Side-chain changes in a nanobody designed against a Mycolicibacterium anti-sigma factor antagonist

The target was an anti-sigma factor antagonist from Mycolicibacterium.

Target sequence: MPRDLLTTRVRRLAGDITVLSVDGEIDLATAGILDAAVADATATASHAVVVDLTGVDFMGSAGLRILAQTHERLVPTTFVVVTDRAATRRPIEVTGLTELFSTFATLDAALAAVRRDPDDS

Starting nanobody, numbered sequentially along the chain: QVQLVESGGGLVRTGGSLRLSCAASGSIFPIKILKWYRQAPGLQREWIATILRSGAAFYASSVEGRFTGSRENEETVYLYLNNLEPEDTAVYYCEVRFVGSSEDYWGQGTQVTVSS

The two are predicted to dock like this:
């Protein structure tokens, strides 16, 4: 069988942070894979959810829809996106999705931003 | 003083259509983000749509393909409700954030009732 054009990986990190890493292309053909992966990764509550798109080579409107829907479903849980390549960064910027959720160029920057504040109970 | 007014609700039959509007007054800043929510009696408020200043719009799965949000101008946004079903019966609210503000404003809501 051919390999999937989209693969995902979930990591649960210290501080109650969930990281979903995505590799490949996000389009109509793979959107169901991404949607299922996001639903699974967020089925358990977390302090923060990070979607890492650094491995994504192409993202169409289906990907933007899934990101927006995921953010809205998770409110008020912190939801952030890691994006650096033009293939993901430009569509997010042009649509104005940066007004809904924060974006970071690297996973390390995203993790630093979502780490639990010492004042959090 | 900023005010948000939702309008366009009413009673329609299954399969009918309505156009809701959310109009801001009293602000010199344009709408940055407008969201539509709805709440049926005894249920939690449900997110339905987000319309960004760019004109990009995103929808909850329950209404995607039937509802369409559009910006009329910097102060007014519409939500077109098509192929309405009894399950769409709710009070519909808009929530607005203006350019240059960190505050969210809510309207009072407009009732949509869909009869079978």
């Amino acid at each position: 069988m051919p390999r999937d054009l989209l693969t995902t990986r979930v990591r649960r990190l210290a501080g109650d942070i969930t990281v979903l890493s995505v590799d490949g292309e996000i389009d109509l053909a793979t959107a169901g894979i991404l949607d299922a992966a996001v639903a699974d990764a967020t089925a358990t509550a977390s302090h923060a959810v990070v979607v890492d798109l650094t491995g994504v080579d192409f993202m169409g409107s289906a990907g933007l829809r899934i990101l927006a829907q995921t953010h809205e479903r998770l409110v008020p849980t912190t939801f952030v996106v890691v994006t650096d390549r033009a293939a993901t960064r430009r569509p997010i910027e042009v649509t104005g999705l940066t007004e809904l959720f924060s974006t970071f160029a690297t996973l390390d920057a995203a993790l630093a931003a979502v780490r639990r504040d010492p004042d959090d109970s | 003083q900023v005010q948000l007014v939702e309008s366009g609700g009413g009673l329609v039959r299954t399969g009918g259509s309505l156009r809701l509007s959310c109009a801001a007054s009293g602000s010199i800043f344009p709408i940055k983000i407008l969201k539509w929510y709805r709440q049926a009696p005894g249920l939690q408020r449900e997110w339905i749509a987000t319309i960004l200043r760019s004109g990009a719009a995103f929808y909850a799965s329950s209404v995607e393909g039937r509802f369409t949000g559009s910006r009329e101008n910097e102060e007014t946004v519409y939500l077109y409700l098509n192929n309405l079903e009894p399950e769409d019966t709710a009070v519909y609210y808009c929530e607005v954030r203006f350019v240059g503000s960190s505050e969210d404003y809510w309207g009072q809501g407009t009732q949509v009732t869909v009869s079978s």

All structures and binding outcomes described here were predicted by computation, and none was measured experimentally.

In round 1, V99T ranked level with the starting design, which remained the current lead. Neither valine nor its similarly shaped polar counterpart made lasting contact with the target from this CDR3 position.

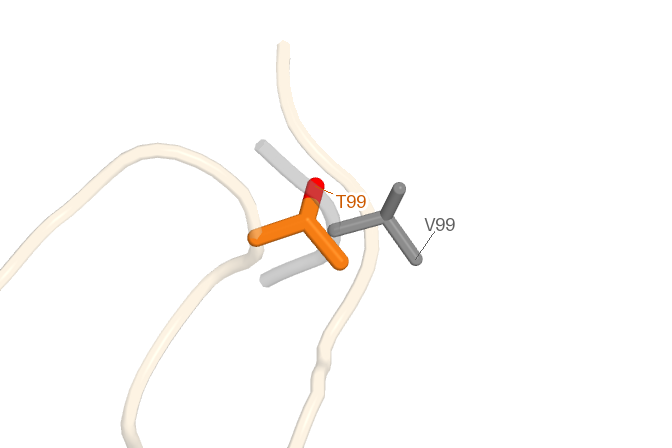
V99T, with the old side chain in gray and the new in orange; target residues, blue in the close-ups, are too distant to appear. Throughout, dashed lines are the polar contacts of just the one model drawn; only those that persist from model to model count as bonds in the text.

Round 2 introduced S54T, which ranked higher and became the current lead. In CDR2, serine had hydrogen-bonded to the backbone of target T95. Threonine kept that bond and also rested against T95, so its extra methyl group probably improved the fit without sacrificing the hydroxyl.

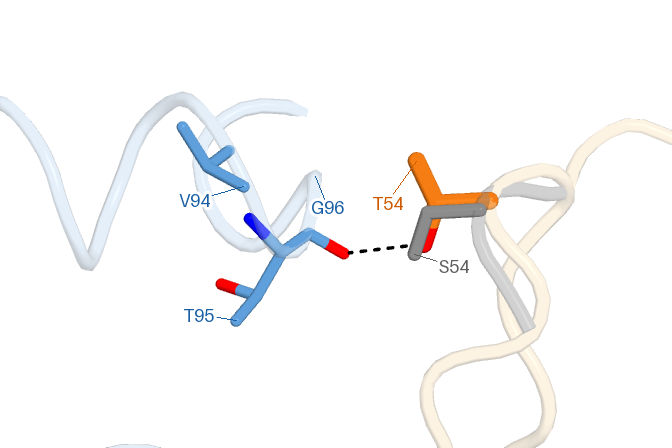
S54T with target V94, T95 and G96.

I33R, in round 3, ranked far lower and was discarded. The CDR1 isoleucine had lain against target E99 and L100, whereas arginine only grazed L100 and formed no salt bridge with E99. A compact hydrophobic group seemed to suit this spot better than a long, charged one.

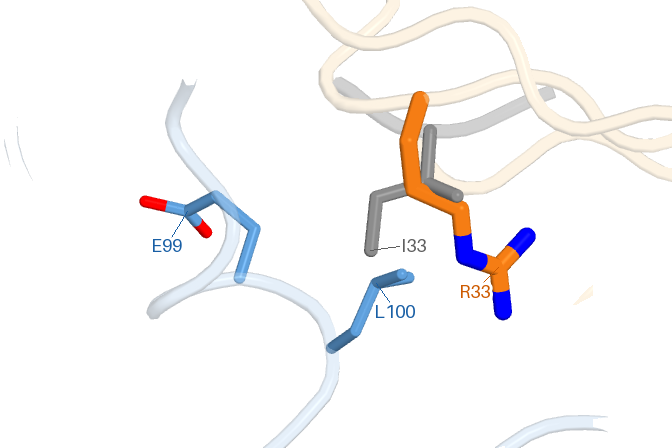
I33R with target E99 and L100.

Round 4 tested D104S, which left the ranking essentially unchanged and was not kept. This CDR3 position engaged the target with neither side chain, consistent with its negative charge mattering little to the interface.

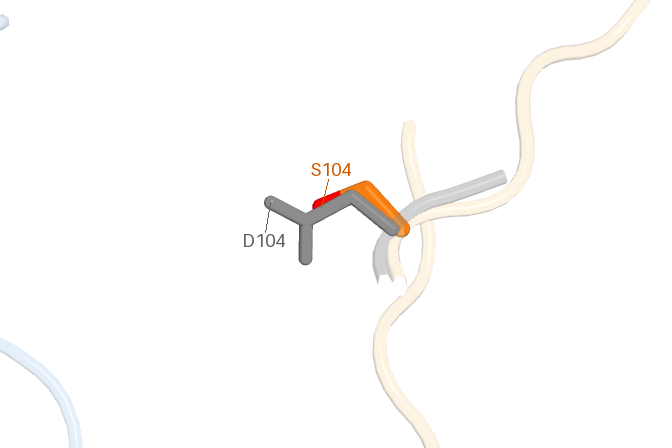
D104S, with no target residue close enough to draw.

With T54F in round 5, the design ranked lower, and threonine stayed. Phenylalanine lost both the hydrogen bond and the close fit to target T95, gaining no stable contact in return. The site appeared to favor a small hydroxyl-bearing residue over a large ring.

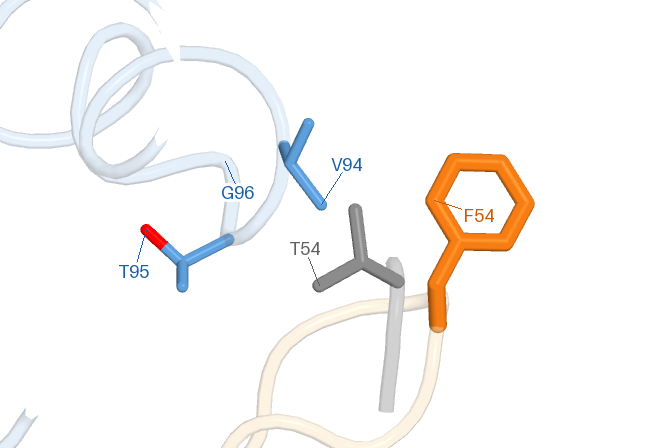
T54F with target V94, T95 and G96.

The L52I design of round 6 ranked lower than the current lead and was set aside. Both isomers touched target G96, L97 and L100 from CDR2, so the contacts did not explain the drop. Branching nearer the backbone may have made isoleucine a poorer fit.

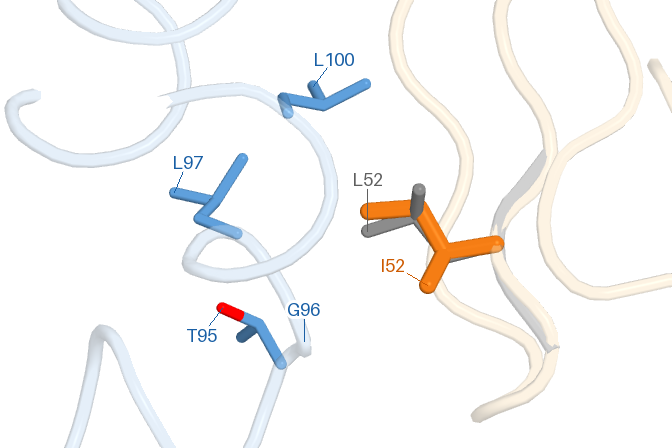
L52I with target T95, G96, L97 and L100.

In round 7, F58A ranked far lower and was rejected. The CDR2 phenylalanine had nestled against target L64, R65, A68 and L97, a largely hydrophobic helical surface. With alanine, the nanobody could not be placed reliably on the target, suggesting that the ring served as an anchor.

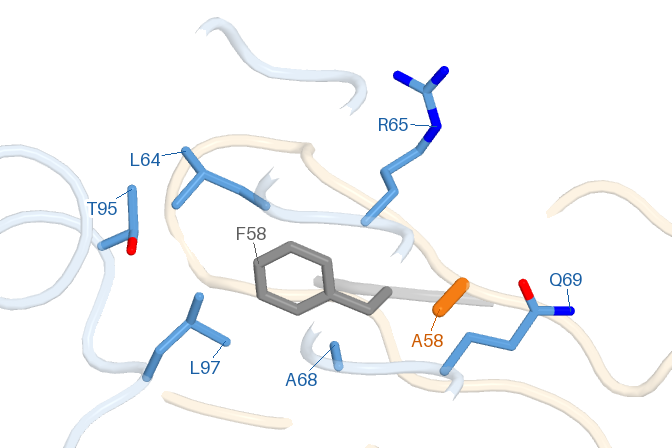
F58A with target L64, R65, A68, Q69, T95 and L97.

Round 8 brought T50V, which ranked higher and joined S54T in the current lead. The CDR2 threonine had hydrogen-bonded to target E72 while touching target L100, and valine kept only the L100 contact. A nonpolar neighbor for that leucine was apparently worth more than the bond, perhaps because binder K35 already offered E72 a salt bridge.

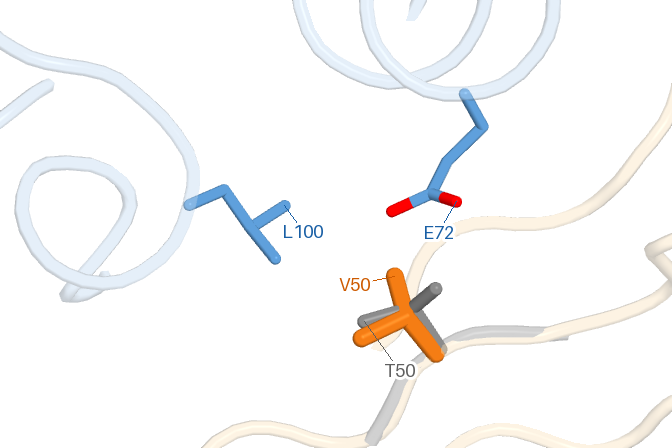
T50V with target E72 and L100.

A56L ranked far lower in round 9, so alanine was retained. Both residues met target T95 from CDR2, and the contacts alone did not account for the loss. One possibility was that leucine was too bulky for the loop to sit closely against the target.

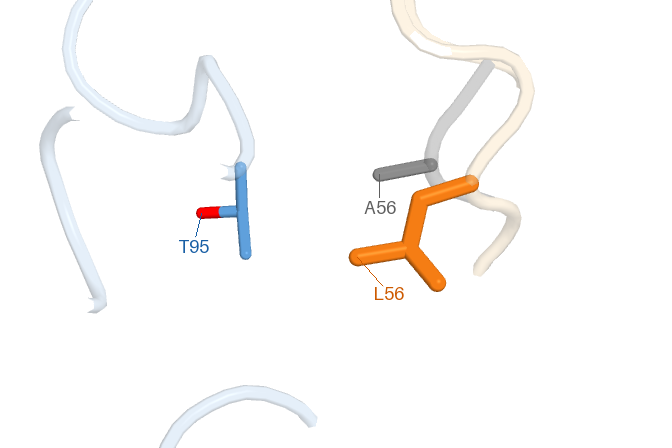
A56L with target T95.

In round 10, I28T ranked on a par with the current lead and was not adopted. Neither residue at this CDR1 position held any contact with the target. Elsewhere, binder F58 picked up target T95, and binder E64 no longer lay against target R65, with no evident net effect.

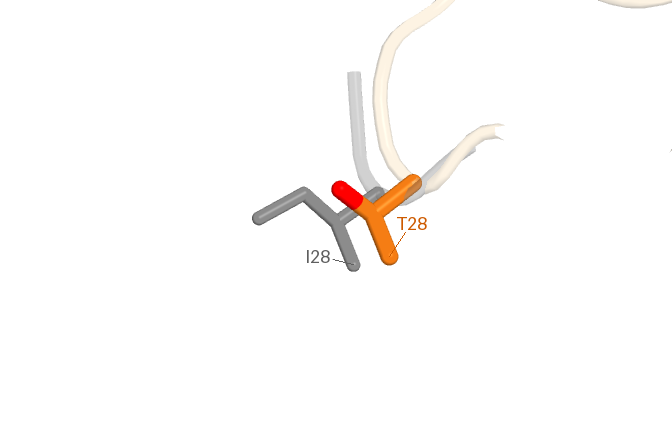
I28T, with no target residue close enough to draw.

Round 11 made the change L52D, which ranked far lower and was dropped. In the current lead, leucine covered target G96 and L97; with aspartate, the predicted binding arrangement became uncertain. Burying a charge on this nonpolar patch was probably costly, and the earlier isoleucine result suggested that shape mattered as well.

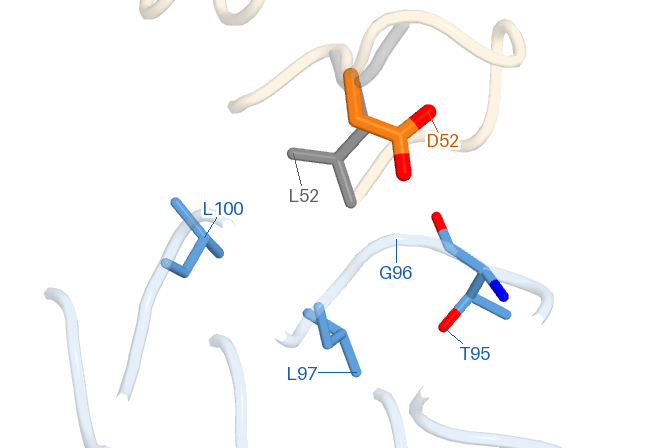
L52D, laid onto the earlier design's pose, with target T95, G96, L97 and L100.

V50I, in round 12, ranked neither higher nor lower to any clear degree, and valine stayed. Isoleucine preserved the contact with target L100 and also reached target E72. The position seemed to reward nonpolar character, with room for an extra carbon but no benefit from it.

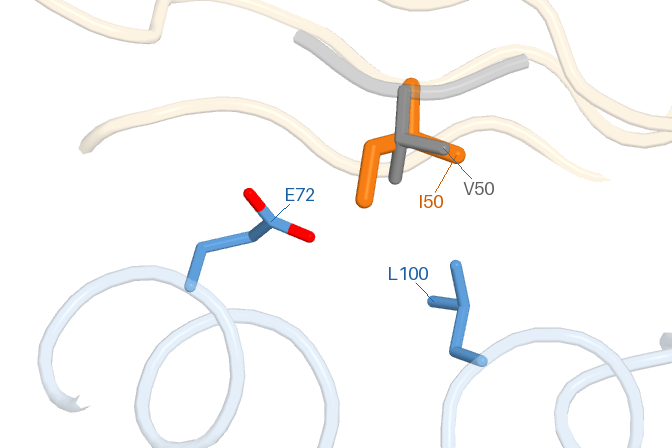
V50I with target E72 and L100.

The F58M design ranked far lower in round 13 and was not carried forward. As with alanine, no dependable complex was predicted once the ring had left target L64, R65, A68 and L97. Methionine is sizeable and hydrophobic but flexible, so the surface probably needed the flat, rigid shape of phenylalanine too.

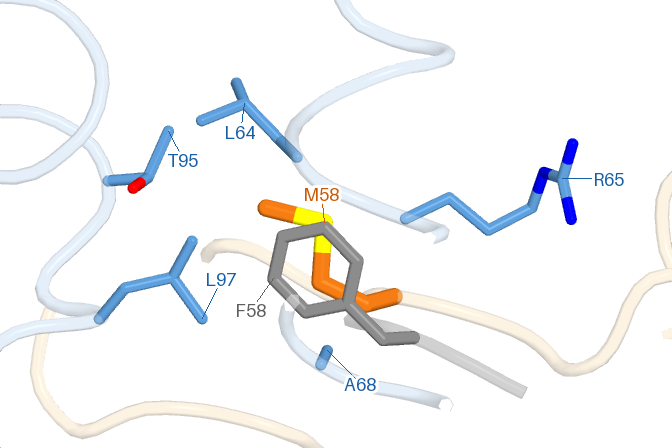
F58M with target L64, R65, A68, T95 and L97.

In round 14, Y59M ranked higher and was added to S54T and T50V in the current lead. This CDR2 residue hydrogen-bonded to target Q69 through its own backbone both before and after the change. Neither side chain made a contact, leaving the gain unexplained.

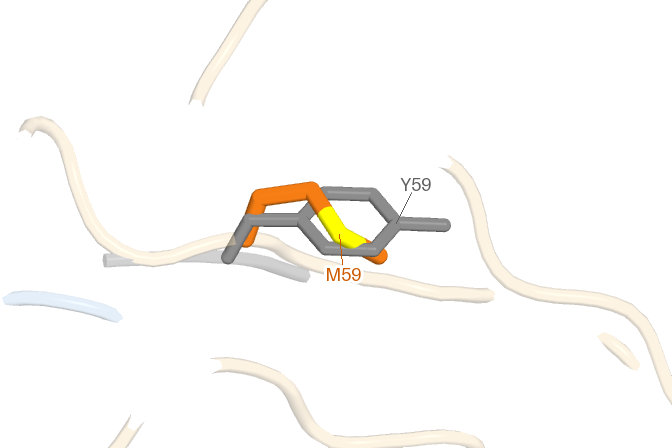
Y59M, with no target residue close enough to draw.

Round 15 tried K32R, which made no appreciable difference to the ranking and was not retained. Arginine kept the salt bridge from CDR1 to target E99 and also leaned against that residue, while binder F58 gained contact with target T95. Either positive side chain appeared adequate beside the glutamate.

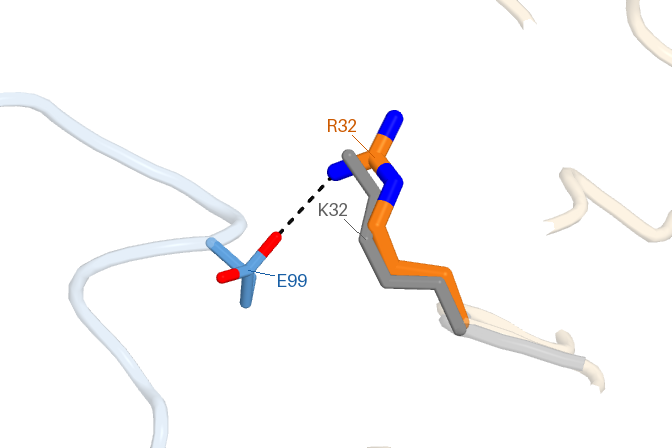
K32R with target E99.

With S102N in round 16, the ranking held steady and the current lead stood. The change exchanged small polar residues in CDR3, neither of which settled against the target.

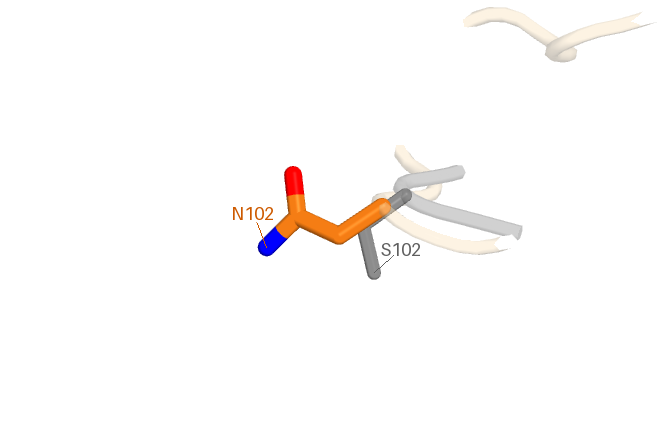
S102N, with no target residue close enough to draw.

In round 17, F58E ranked far lower and was discarded. The ring's contacts with target L64, R65, A68 and L97 gave way to a complex that could not be modelled with confidence. Glutamate might in principle pair with R65, but like alanine and methionine it lacked the aromatic face this surface seemed to require.

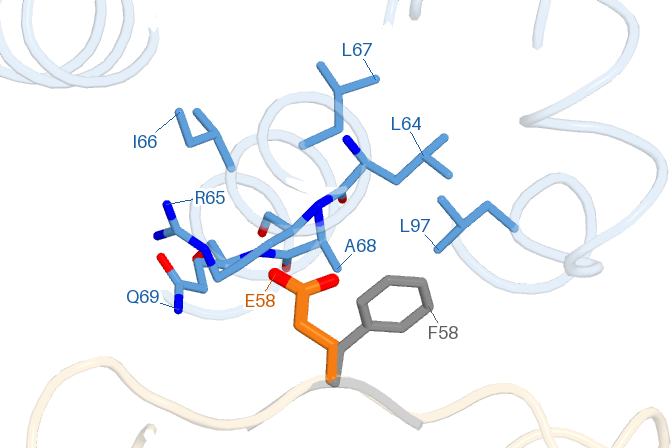
F58E, laid onto the earlier design's pose, with target L64, R65, I66, L67, A68, Q69 and L97.

The best design overall combined T50V, S54T and Y59M, all in CDR2. It ranked far higher than the starting nanobody, and its interface was predicted with confidence.

Final sequence: QVQLVESGGGLVRTGGSLRLSCAASGSIFPIKILKWYRQAPGLQREWIAVILRTGAAFMASSVEGRFTGSRENEETVYLYLNNLEPEDTAVYYCEVRFVGSSEDYWGQGTQVTVSS

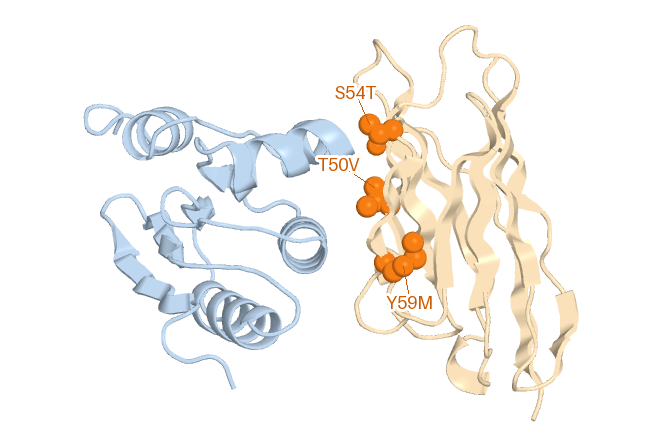
The final complex, with the target in pale blue, the nanobody in pale orange and the changed side chains as orange spheres.

Overall, the predictions favored a binder whose CDR2 closely matched the target's hydrophobic helical surface and the loop at G96. They called for phenylalanine at binder position 58 against target L64, R65, A68 and L97, leucine at 52 over target G96 and L97, and valine or isoleucine at 50 beside target L100. Next to target T95 they preferred small residues: alanine at 56 and hydrogen-bonding threonine at 54. Methionine was favored over tyrosine at 59 for reasons that remained unclear.

Around this core, the predictions supported isoleucine at binder position 33 and either lysine or arginine at 32, both facing target E99. The modelled interface also kept salt bridges from binder K35 to target E72 and from binder E64 to target R65, with binder W47 against target Q69 and E72, although these binder positions were never varied. Changes at binder positions 28, 99, 102 and 104, which made no lasting target contact, offered nothing. The predictions argued against removing the ring at 58, placing a charge at 33, 52 or 58, swapping leucine for isoleucine at 52, and putting bulky side chains at 54 or 56.